The target is the response regulator receiver domain protein from Roseovarius.

Target sequence: MALSSVLVVEDDPVICVGLEVALSDAGCQSLKSACSYEDALAAINARSFDYCILDLDLGNSFKGPFPNEPEGRRLLAILQSRGVSTVVYSGILDEQRRIRDLDPSVITIDKTEPAQTVIEALGRFKRSNSALA

Starting antibody Fv, with VH and VL each numbered sequentially: VH: QVQLVQSGAEVKKPGASVKVSCKAFGYTFTNHNMHWVRQAPGQGLEWVGWIDPDDGETNYAQKFQGRVTMTRDTSISTAYMELSRLRSDDTAVYYCARALKGSTTLGSAEYWGQGTMVTVSS VL: DIQMTQSPSSVSASVGDRVTIACRASQSIEVIVNWYQQRPGKAPQLLIYALNRRASGVPSRFSGSGSGTDFTLTINSLQPEDFATYYCQQSLSRPLTFGGGTKLEIK

Predicted starting complex, target first:
């Protein structure tokens, strides 16, 4: 069973390529990458995604509506409101802890883990959804 | 069988526009970005841009910004590239090429059309 | 723009030879490099993507390697159908850019 529609939000192109290759190897049917808050927001507004892999550190831009909040965390709130099953892939330990404290159901994976660990985490959402059918 | 079939050769005068079509077969059209790449006679390859046929998002090389428009019609699985204000140095073969699985970061053009010769002469 | 410089611009080799083609980027592109083959009169075809992954149907005699700014395409045991022009391409940064090509001629 292949992953259907996945958004990858990652500003480091090397990490992004690693995720894209891993998703392709896992049979992902539709893949979109975005390298910034603005690009990701535009993608979410233009079409639907079932899953997202989200980097919390998308650059320290003050252009967002919440200048004292990392753009990745703001984007996570939007994705959750849209029902997008999201795995957070972050190297920022304090932000990982904050997210787990606010919502323990959010899967957070540290960037020291390989891309395959992220793909397996997406599979956990897919198994849960299949049980409902 | 994945196949991309392009429209036929065009001869244009300077200042005109050209619209090249690329019809896709053998895959889900909206799952893969479509690149456009040109090759002047005897020269190498030059990227023009890409379109995501699912949502219509485009990205153009700065050199073509303002002169190129990429569109698609998902009902007939066809991508289009229109280049306006043609100059003699726009004479080239224009290829459409399907990206590997929707990725903009890999930038890999997996399957190519046969090419469309566009000749710009006075 | 990231410039890609290929060398040599042409090479003559015999069937069965091992051939290497070099590509240098004007700045680091990590491992985000693709290779294409273009036979005379034909459209290009993807050979190698993401540094060293062969595209579907590409024979194992083709391999890619390198990192940072220096990349190579290697063809082991050259075959008559390998007579073509080869292009490297970076996809780290827009615009996507190609090397100038290397024409492989069979002696």
């Amino acid at each position: 069973m292949a992953l259907s529609s996945v958004l990858v939000v990652e500003d480091d192109p090397v990490i992004c390529v690693g995720l894209e290759v891993a998703l392709s190897d896992a049979g992902c049917q539709s893949l979109k990458s975005a390298c910034s808050y603005e690009d990701a927001l535009a993608a979410i507004n233009a079409r639907s995604f079932d899953y997202c892999i989200l980097d919390l550190d998308l650059g320290n831009s003050f252009k967002g509506p919440f200048p004292n909040e990392p753009e990745g965390r703001r984007l996570l709130a939007i994705l959750q409101s849209r029902g997008v099953s999201t795995v957070v892939y972050s190297g920022i330990l304090d932000e990982q802890r904050r997210i787990r404290d606010l919502d323990p159901s959010v899967i957070t994976i540290d960037k020291t883990e390989p891309a395959q660990t992220v793909i397996e985490a997406l599979g956990r959402f897919k198994r849960s959804n299949s049980a409902l059918a | 069988q994945v196949q991309l079939v392009q429209s036929g050769a065009e001869v244009k005068k300077p200042g005109a526009s050209v619209k090249v079509s690329c019809k896709a077969f053998g895959y889900t059209f909206t799952n893969h970005n479509m690149h456009w790449v040109r090759q002047a006679p005897g020269q190498g390859l030059e990227w023009v841009g890409w379109i995501d046929p699912d949502d219509g998002e485009t990205n153009y090389a700065q050199k073509f910004q303002g002169r190129v428009t990429m569109t698609r019609d998902t009902s007939i699985s066809t991508a289009y590239m229109e280049l306006s204000r043609l100059r003699s140095d726009d004479t080239a073969v224009y290829y459409c090429a399907r990206a590997l699985k929707g990725s903009t970061t890999l930038g890999s053009a997996e399957y190519w059309g046969q090419g469309t010769m566009v000749t710009v002469s006075s | 723009d990231i410039q890609m410089t290929q060398s040599p611009s042409s090479v003559s080799a015999s069937v069965g030879d091992r051939v290497t083609i070099a590509c240098r980027a004007s700045q680091s592109i990590e491992v985000i490099v693709n290779w294409y083959q273009q036979r005379p009169g034909k459209a290009p075809q993807l050979l190698i993507y993401a540094l060293n992954r062969r595209a579907s149907g590409v024979p194992s005699r083709f391999s890619g390697s390198g990192s940072g700014t220096d990349f190579t395409l290697t063809i082991n045991s050259l075959q008559p159908e390998d007579f073509a022009t080869y292009y490297c391409q970076q996809s780290l940064s827009r615009p996507l850019t190609f090397g100038g090509g290397t024409k492989l001629e069979i002696k």

All structures and binding effects described here are predicted by computation, and none has been measured in the laboratory.

## Variant 1: VH 54 and 101

The first variant combines VH D54E and K101F. In the starting sequence, VH Asp54 forms a salt bridge with target Arg47, and VH Lys101 hydrogen-bonds to the backbone of target Cys28.

The pair is predicted to stabilize the complex, and this variant becomes the parent sequence. VH Phe101 lies against Glu20 and Val21 on a target helix, while VH Glu54 touches Arg47 without the salt bridge. Nearby, VH Ser103 gains a backbone hydrogen bond to target Leu31, and VH Thr105 leaves target Pro13 and Val17. Aromatic packing and the new backbone pairing probably outweigh the losses, although neither mutation is tested alone.

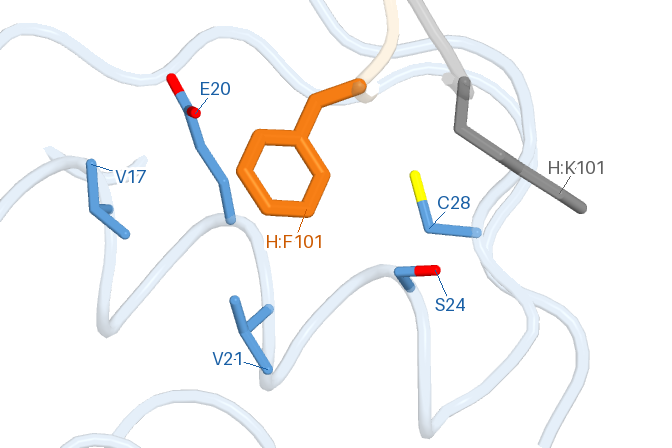
VH K101F beside target Val17, Glu20, Val21, Ser24 and Cys28, with the old side chain gray, the new one orange and target residues blue. Each close-up shows one of several predicted models, with close polar atoms joined by dashes; the description keeps to bonds found in a majority of the models.

## Variant 2: VH 54, VL 29 and 94

VH E54D accompanies VL I29V and R94Y. VH Glu54 rests against target Arg47, whereas neither VL residue has a steady target contact.

These mutations are predicted to be harmless but bring no gain, so the parent sequence stays. VH Asp54 recovers its salt bridge, and both VL positions remain disengaged. Restoring this charge pair appears to be worth little here.

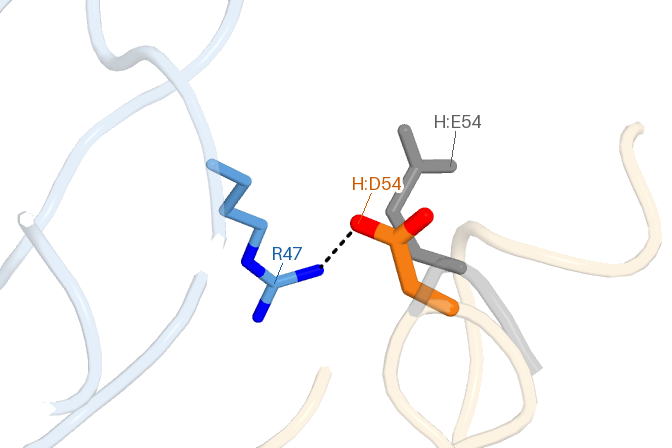
VH E54D beside target Arg47.

## Variant 3: VH 31, 104 and 106

The mutations are VH N31L, T104Y and L106Y. In the parent sequence, VH Asn31 touches target Gln29 and Ser30, VH Thr104 meets Glu20, and VH Leu106 meets Val17.

This set is predicted to destabilize the complex and is dropped. No reliable binding pose emerges, so the new contacts are unknown. Two tyrosines may be too bulky for this part of CDR-H3.

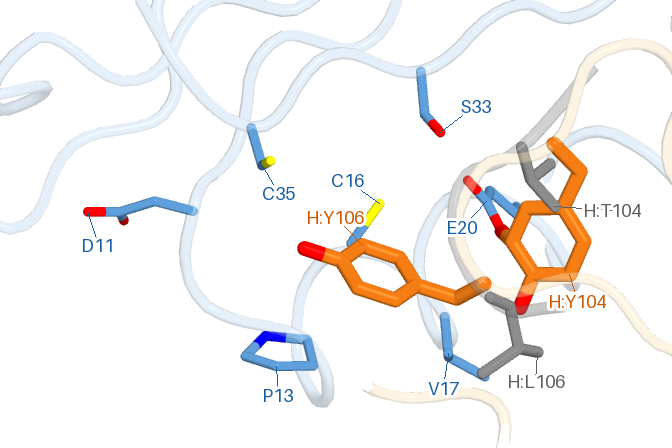
VH T104Y and L106Y near target Pro13, Cys16, Val17, Glu20 and Ser33.

## Variant 4: VH 104 and 106

VH T104P and L106Y replace the same threonine and leucine, which contact target Glu20 and Val17 respectively.

The combination is predicted to be harmful and is not kept. VH Tyr106 still reaches Val17, but VH Pro104 only grazes target Ser33. VH Ser103 loses its backbone bond to target Leu31, and VH Asp52 its salt bridge to Arg47. Proline restricts backbone geometry and may distort the loop, though the tyrosine could share the blame.

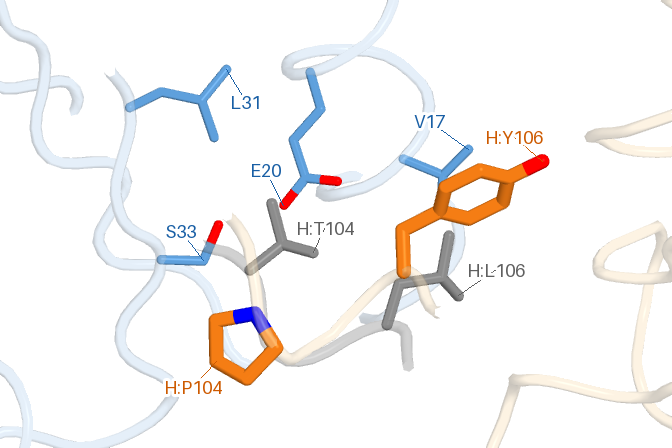
VH T104P and L106Y with target Val17, Glu20, Leu31 and Ser33.

## Variant 5: VH 103 and 105

Next come VH S103Y and T105L. VH Ser103 pairs its backbone with those of target Leu31 and Ser33 and lies against Lys32, while the backbone of VH Thr105 bonds to Ser33.

The mutations are predicted to destabilize the complex severely, leaving the parent sequence in place. The model finds no dependable pose. Backbone pairing requires a close approach to the target strand, which these larger side chains may prevent.

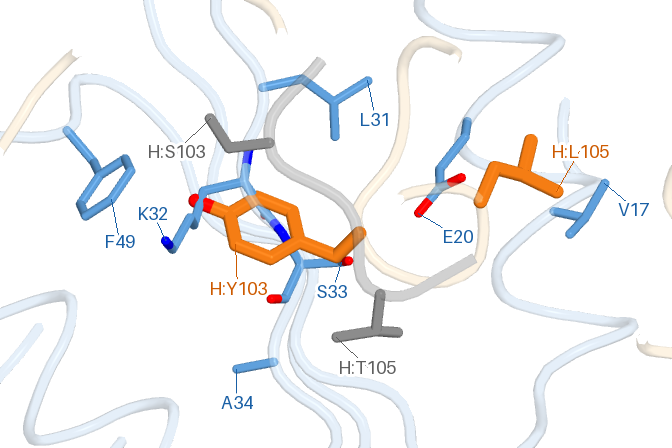
VH S103Y and T105L, laid onto the parent pose, near target Glu20, Leu31, Lys32, Ser33 and Phe49.

## Variant 6: VH 31 and 104, VL 32

VH N31L and T104L are joined by VL I32M. VH Asn31 contacts target Gln29 and Ser30, VH Thr104 contacts Glu20, and VL Ile32 contacts Pro13.

Predicted to be very harmful, this variant is discarded. Its pose is too uncertain for contacts to explain the result. It shares N31L and a larger residue at VH 104 with variant 3, so both are suspects.

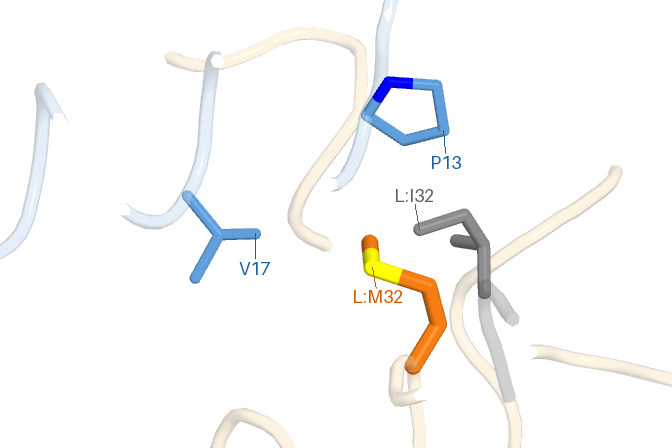
VL I32M beside target Pro13 and Val17.

## Variant 7: VH 103, 106 and 110

This variant carries VH S103N, L106S and E110A. VH Ser103 pairs with the target strand, VH Leu106 leans on target Val17, and VH Glu110 makes no lasting contact.

Together they are predicted to be helpful, and all three enter the parent sequence. VH Asn103 preserves the backbone pairing and adds a hydrogen bond to target Arg47, while VH Ser106 bonds to target Glu20. VH Thr104 gains contact with Ser33, although VH Glu57 now sits near the similarly charged target Asp39. The new hydrogen bonds plausibly account for the gain, but removing the charge at VH 110 could also contribute.

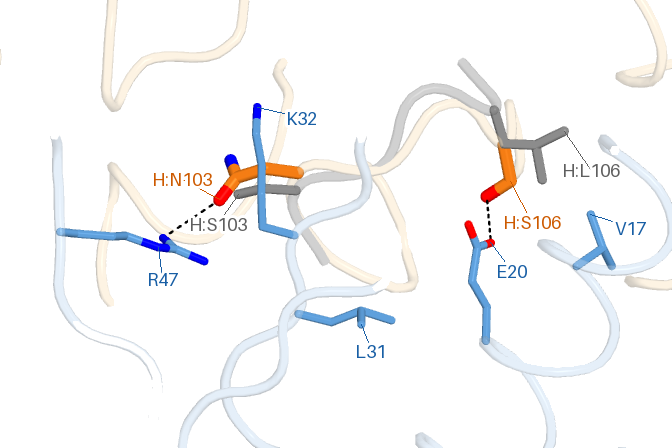
VH S103N and L106S with target Val17, Glu20, Leu31, Lys32 and Arg47.

## Variant 8: VL 53 and 92

VL R53F and L92H alter two contact residues. VL Arg53 lies on target Val21 and forms a salt bridge with Asp25, and VL Leu92 touches target Pro13.

The pair is predicted to leave stability about the same and is not adopted. VL His92 keeps the Pro13 contact, but VL Phe53 has no steady partner. Elsewhere, VH Asn31 meets target Ser30, VL Val31 meets Val14, and VL Glu30 approaches the like charge of target Asp12. Either the added packing compensates, or the lost salt bridge contributes little.

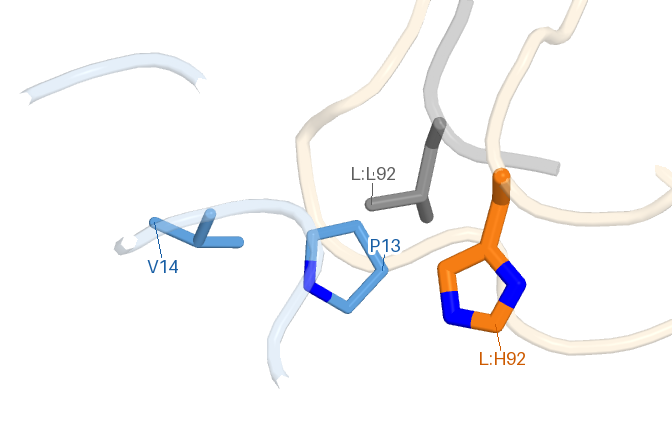
VL L92H beside target Pro13 and Val14.

## Variant 9: VH 32 and 54, VL 30

Here VH H32Y and E54D are combined with VL E30K. VH His32 has no steady contact, VH Glu54 touches target Arg47, and VL Glu30 touches target Val14.

The set is predicted to stabilize the complex and is carried forward. VH Asp54 regains the Arg47 salt bridge, VH Tyr32 brushes target Gln29, and VL Lys30 stays on Val14. VH Asp55 replaces VH Glu57 as a partner of target Lys32, and VH Asn103 loses its bond to Arg47. Because E54D brings no gain in variant 2, the other mutations may matter more. Lysine, for example, could suit the neighborhood of target Asp12 better than glutamate does.

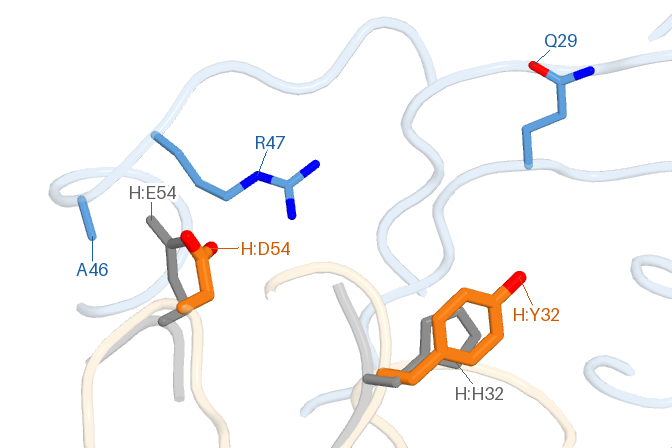
VH E54D and H32Y with target Gln29, Ala46 and Arg47.

## Variant 10: VH 101, 104 and 108

VH F101L, T104S and S108A each shrink a side chain. VH Phe101 covers target Glu20, Val21 and Ser24, VH Thr104 fits against Glu20, Leu31 and Ser33, and VH Ser108 has no steady contact.

The changes are predicted to be strongly harmful and are rejected. VH Leu101 reaches only Glu20, VH Ser104 trades its packing for a hydrogen bond to Glu20, and VH Asp55 loses its bridge to target Lys32. Reduced coverage of the helix and strand is a likely cause.

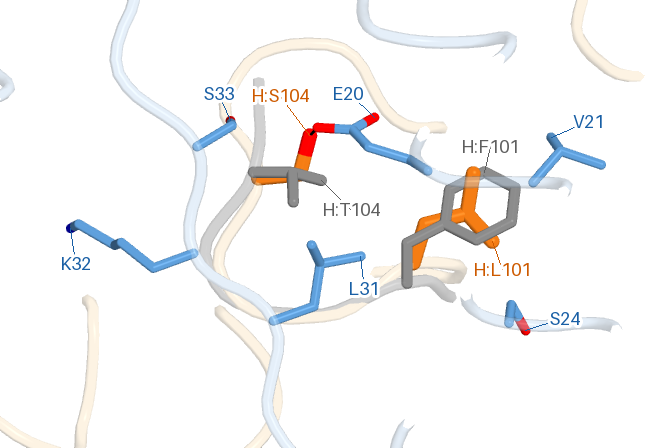
VH F101L and T104S with target Glu20, Val21, Ser24, Leu31 and Ser33.

## Variant 11: VH 31, 54 and 103

The mutations are VH N31D, D54Y and N103A. VH Asn31 bonds to the backbone of target Gln29, VH Asp54 pairs with Arg47, and VH Asn103 lies along the target strand.

This variant is predicted to destabilize the complex, so the parent sequence stands. VH Ala103 retains the strand contacts, but VH Asp31 only skims the target, and VH Tyr54 touches Arg47 without a complementary charge. VH Asp55 also loses its bridge to target Lys32, and VL Ile32 leaves Pro13. The lost polar interactions may explain much of the decline.

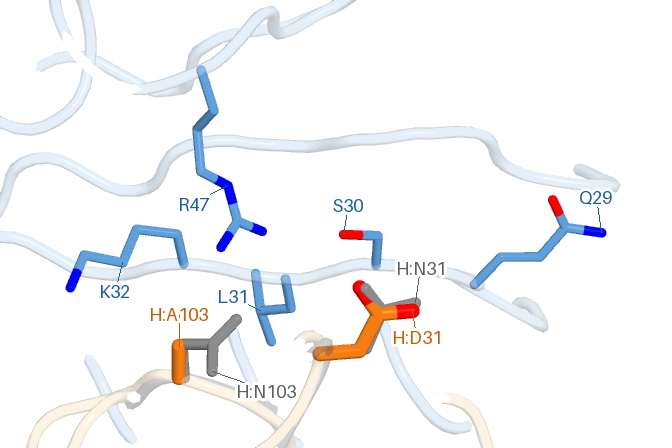
VH N103A and N31D with target Gln29, Ser30, Leu31, Lys32 and Arg47.

## Variant 12: VH 104 and 109, VL 92

VH T104S returns, now with VH A109L and VL L92Y. VH Thr104 touches target Glu20, Leu31 and Ser33, VL Leu92 touches Pro13, and VH Ala109 has no steady partner.

The combination is predicted to be harmless, without improving on the parent sequence, which is retained. VL Tyr92 keeps the Pro13 contact, and VH Leu109 remains disengaged. As in variant 10, VH Ser104 bonds to Glu20 and VH Asp55 loses target Lys32, which points toward F101L as the main liability there. That inference is tentative, because here VH Glu57 gains a bridge to Lys32 and VH Asn103 a bond to Arg47, and these may compensate.

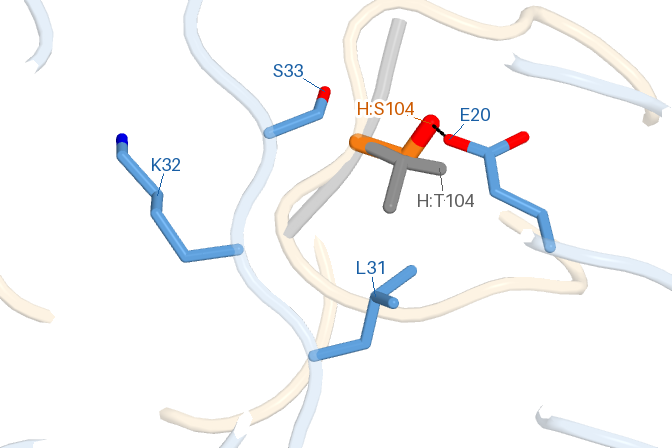
VH T104S with target Glu20, Leu31, Lys32 and Ser33.

## Variant 13: VH 103 and 105

VH N103G is paired with T105V. VH Asn103 makes backbone bonds to target Leu31 and Ser33, while VH Thr105 only lightly touches Glu20 and Ser33.

The pair is predicted to destabilize the complex greatly and is set aside. VH Val105 finds target Cys16, but VH Gly103 loses the backbone bonds, and neighboring VH Thr104 loses its packing. Glycine probably leaves the loop too flexible to hold its place along the strand.

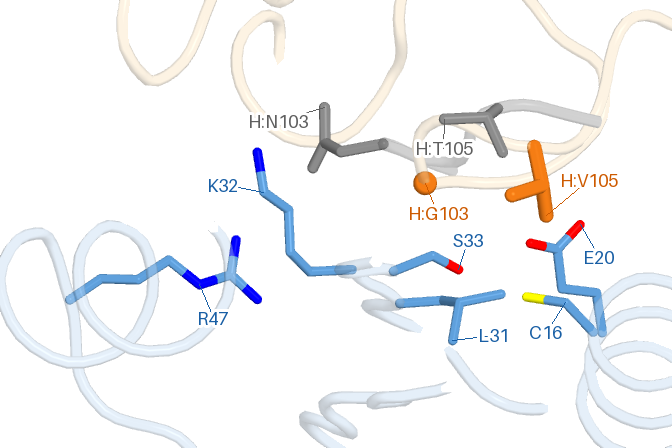
VH N103G and T105V with target Cys16, Glu20, Leu31, Lys32 and Ser33.

## Variant 14: VH 103 and 104, VL 31

This variant introduces VH N103S and T104S with VL V31I. VH Asn103 and Thr104 together contact target Glu20 and the strand from Leu31 to Ser33, whereas VL Val31 has no steady contact.

The set is predicted to be very harmful and is not kept. VH Ser103 retains only the backbone bond to Ser33, VH Ser104 bonds to Glu20, and VL Ile31 gains no partner. VH Asp55 again loses target Lys32. Each serine is tolerated in another background, so trimming both neighbors at once may be what loosens the loop.

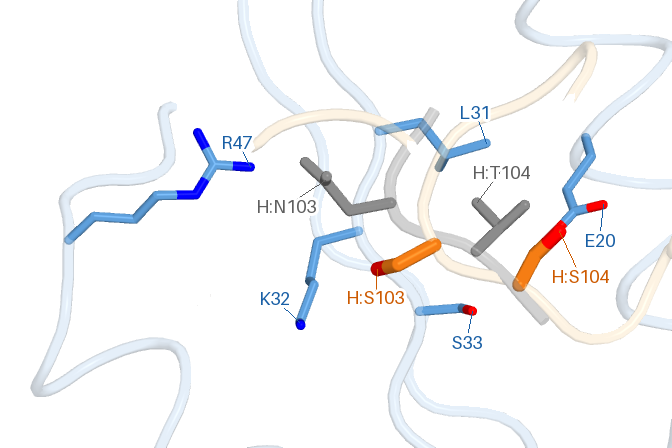
VH N103S and T104S with target Glu20, Leu31, Lys32, Ser33 and Arg47.

## Variant 15: VH 103, VL 53

VH N103M is tested with VL R53N. VH Asn103 pairs with the target strand beside Lys32, and VL Arg53 engages target Val21 and Asp25.

These mutations are predicted to destabilize the complex sharply, and the parent sequence is unchanged. No trustworthy pose results. Since variant 8 tolerates the loss of VL Arg53, the long methionine is the likelier cause.

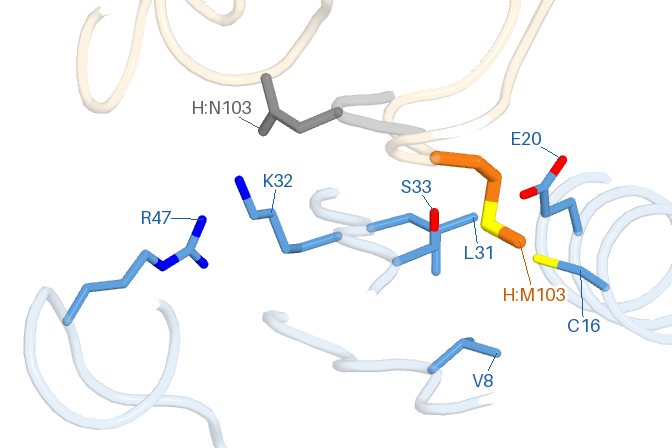
VH N103M, laid onto the parent pose, near target Glu20, Leu31, Lys32, Ser33 and Arg47.

## The final design and its interface

Variant 9 is the best design, predicted to form a far more stable complex than the starting sequence, with a confidently modelled interface. It carries VH H32Y, K101F, S103N, L106S and E110A, plus VL E30K. VH 54 has returned to aspartate.

Final sequence: VH: QVQLVQSGAEVKKPGASVKVSCKAFGYTFTNYNMHWVRQAPGQGLEWVGWIDPDDGETNYAQKFQGRVTMTRDTSISTAYMELSRLRSDDTAVYYCARALFGNTTSGSAAYWGQGTMVTVSS VL: DIQMTQSPSSVSASVGDRVTIACRASQSIKVIVNWYQQRPGKAPQLLIYALNRRASGVPSRFSGSGSGTDFTLTINSLQPEDFATYYCQQSLSRPLTFGGGTKLEIK

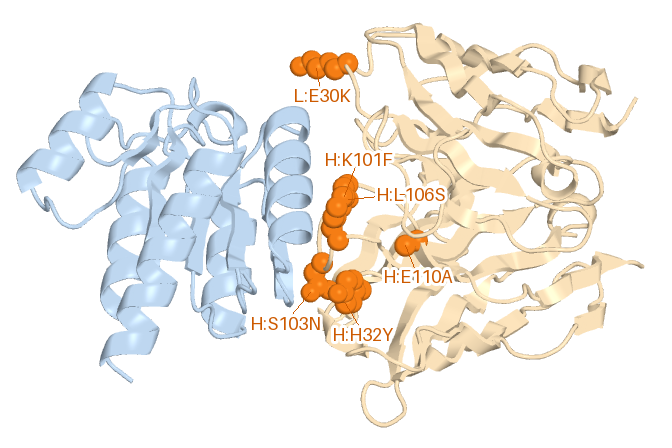
The final complex, with the target pale blue, the binder pale orange and side chains that differ from the start as orange spheres.

The predictions favor a CDR-H3 that holds both the target helix and the adjacent strand. This means an aromatic ring at VH 101 over target Glu20, Val21 and Ser24, and asparagine at VH 103 with its backbone paired to Leu31 and Ser33. Threonine at VH 104 spans helix and strand, and a small hydrogen-bond donor at VH 106 meets Glu20. These preferences are inferred from mutations made in groups.

Around that core, the favored design places VH Asp52, Asp54 and Asp55 against target Lys32 and Arg47, and VH Asn31 against the Gln29 backbone. Nonpolar VL Ile32 covers target Pro13, Val14 and Val17, while VL 53 and 92 appear more tolerant of change. The predictions argue against bulky residues across VH 103 to 106, glycine at 103, proline at 104, and serine at both 103 and 104.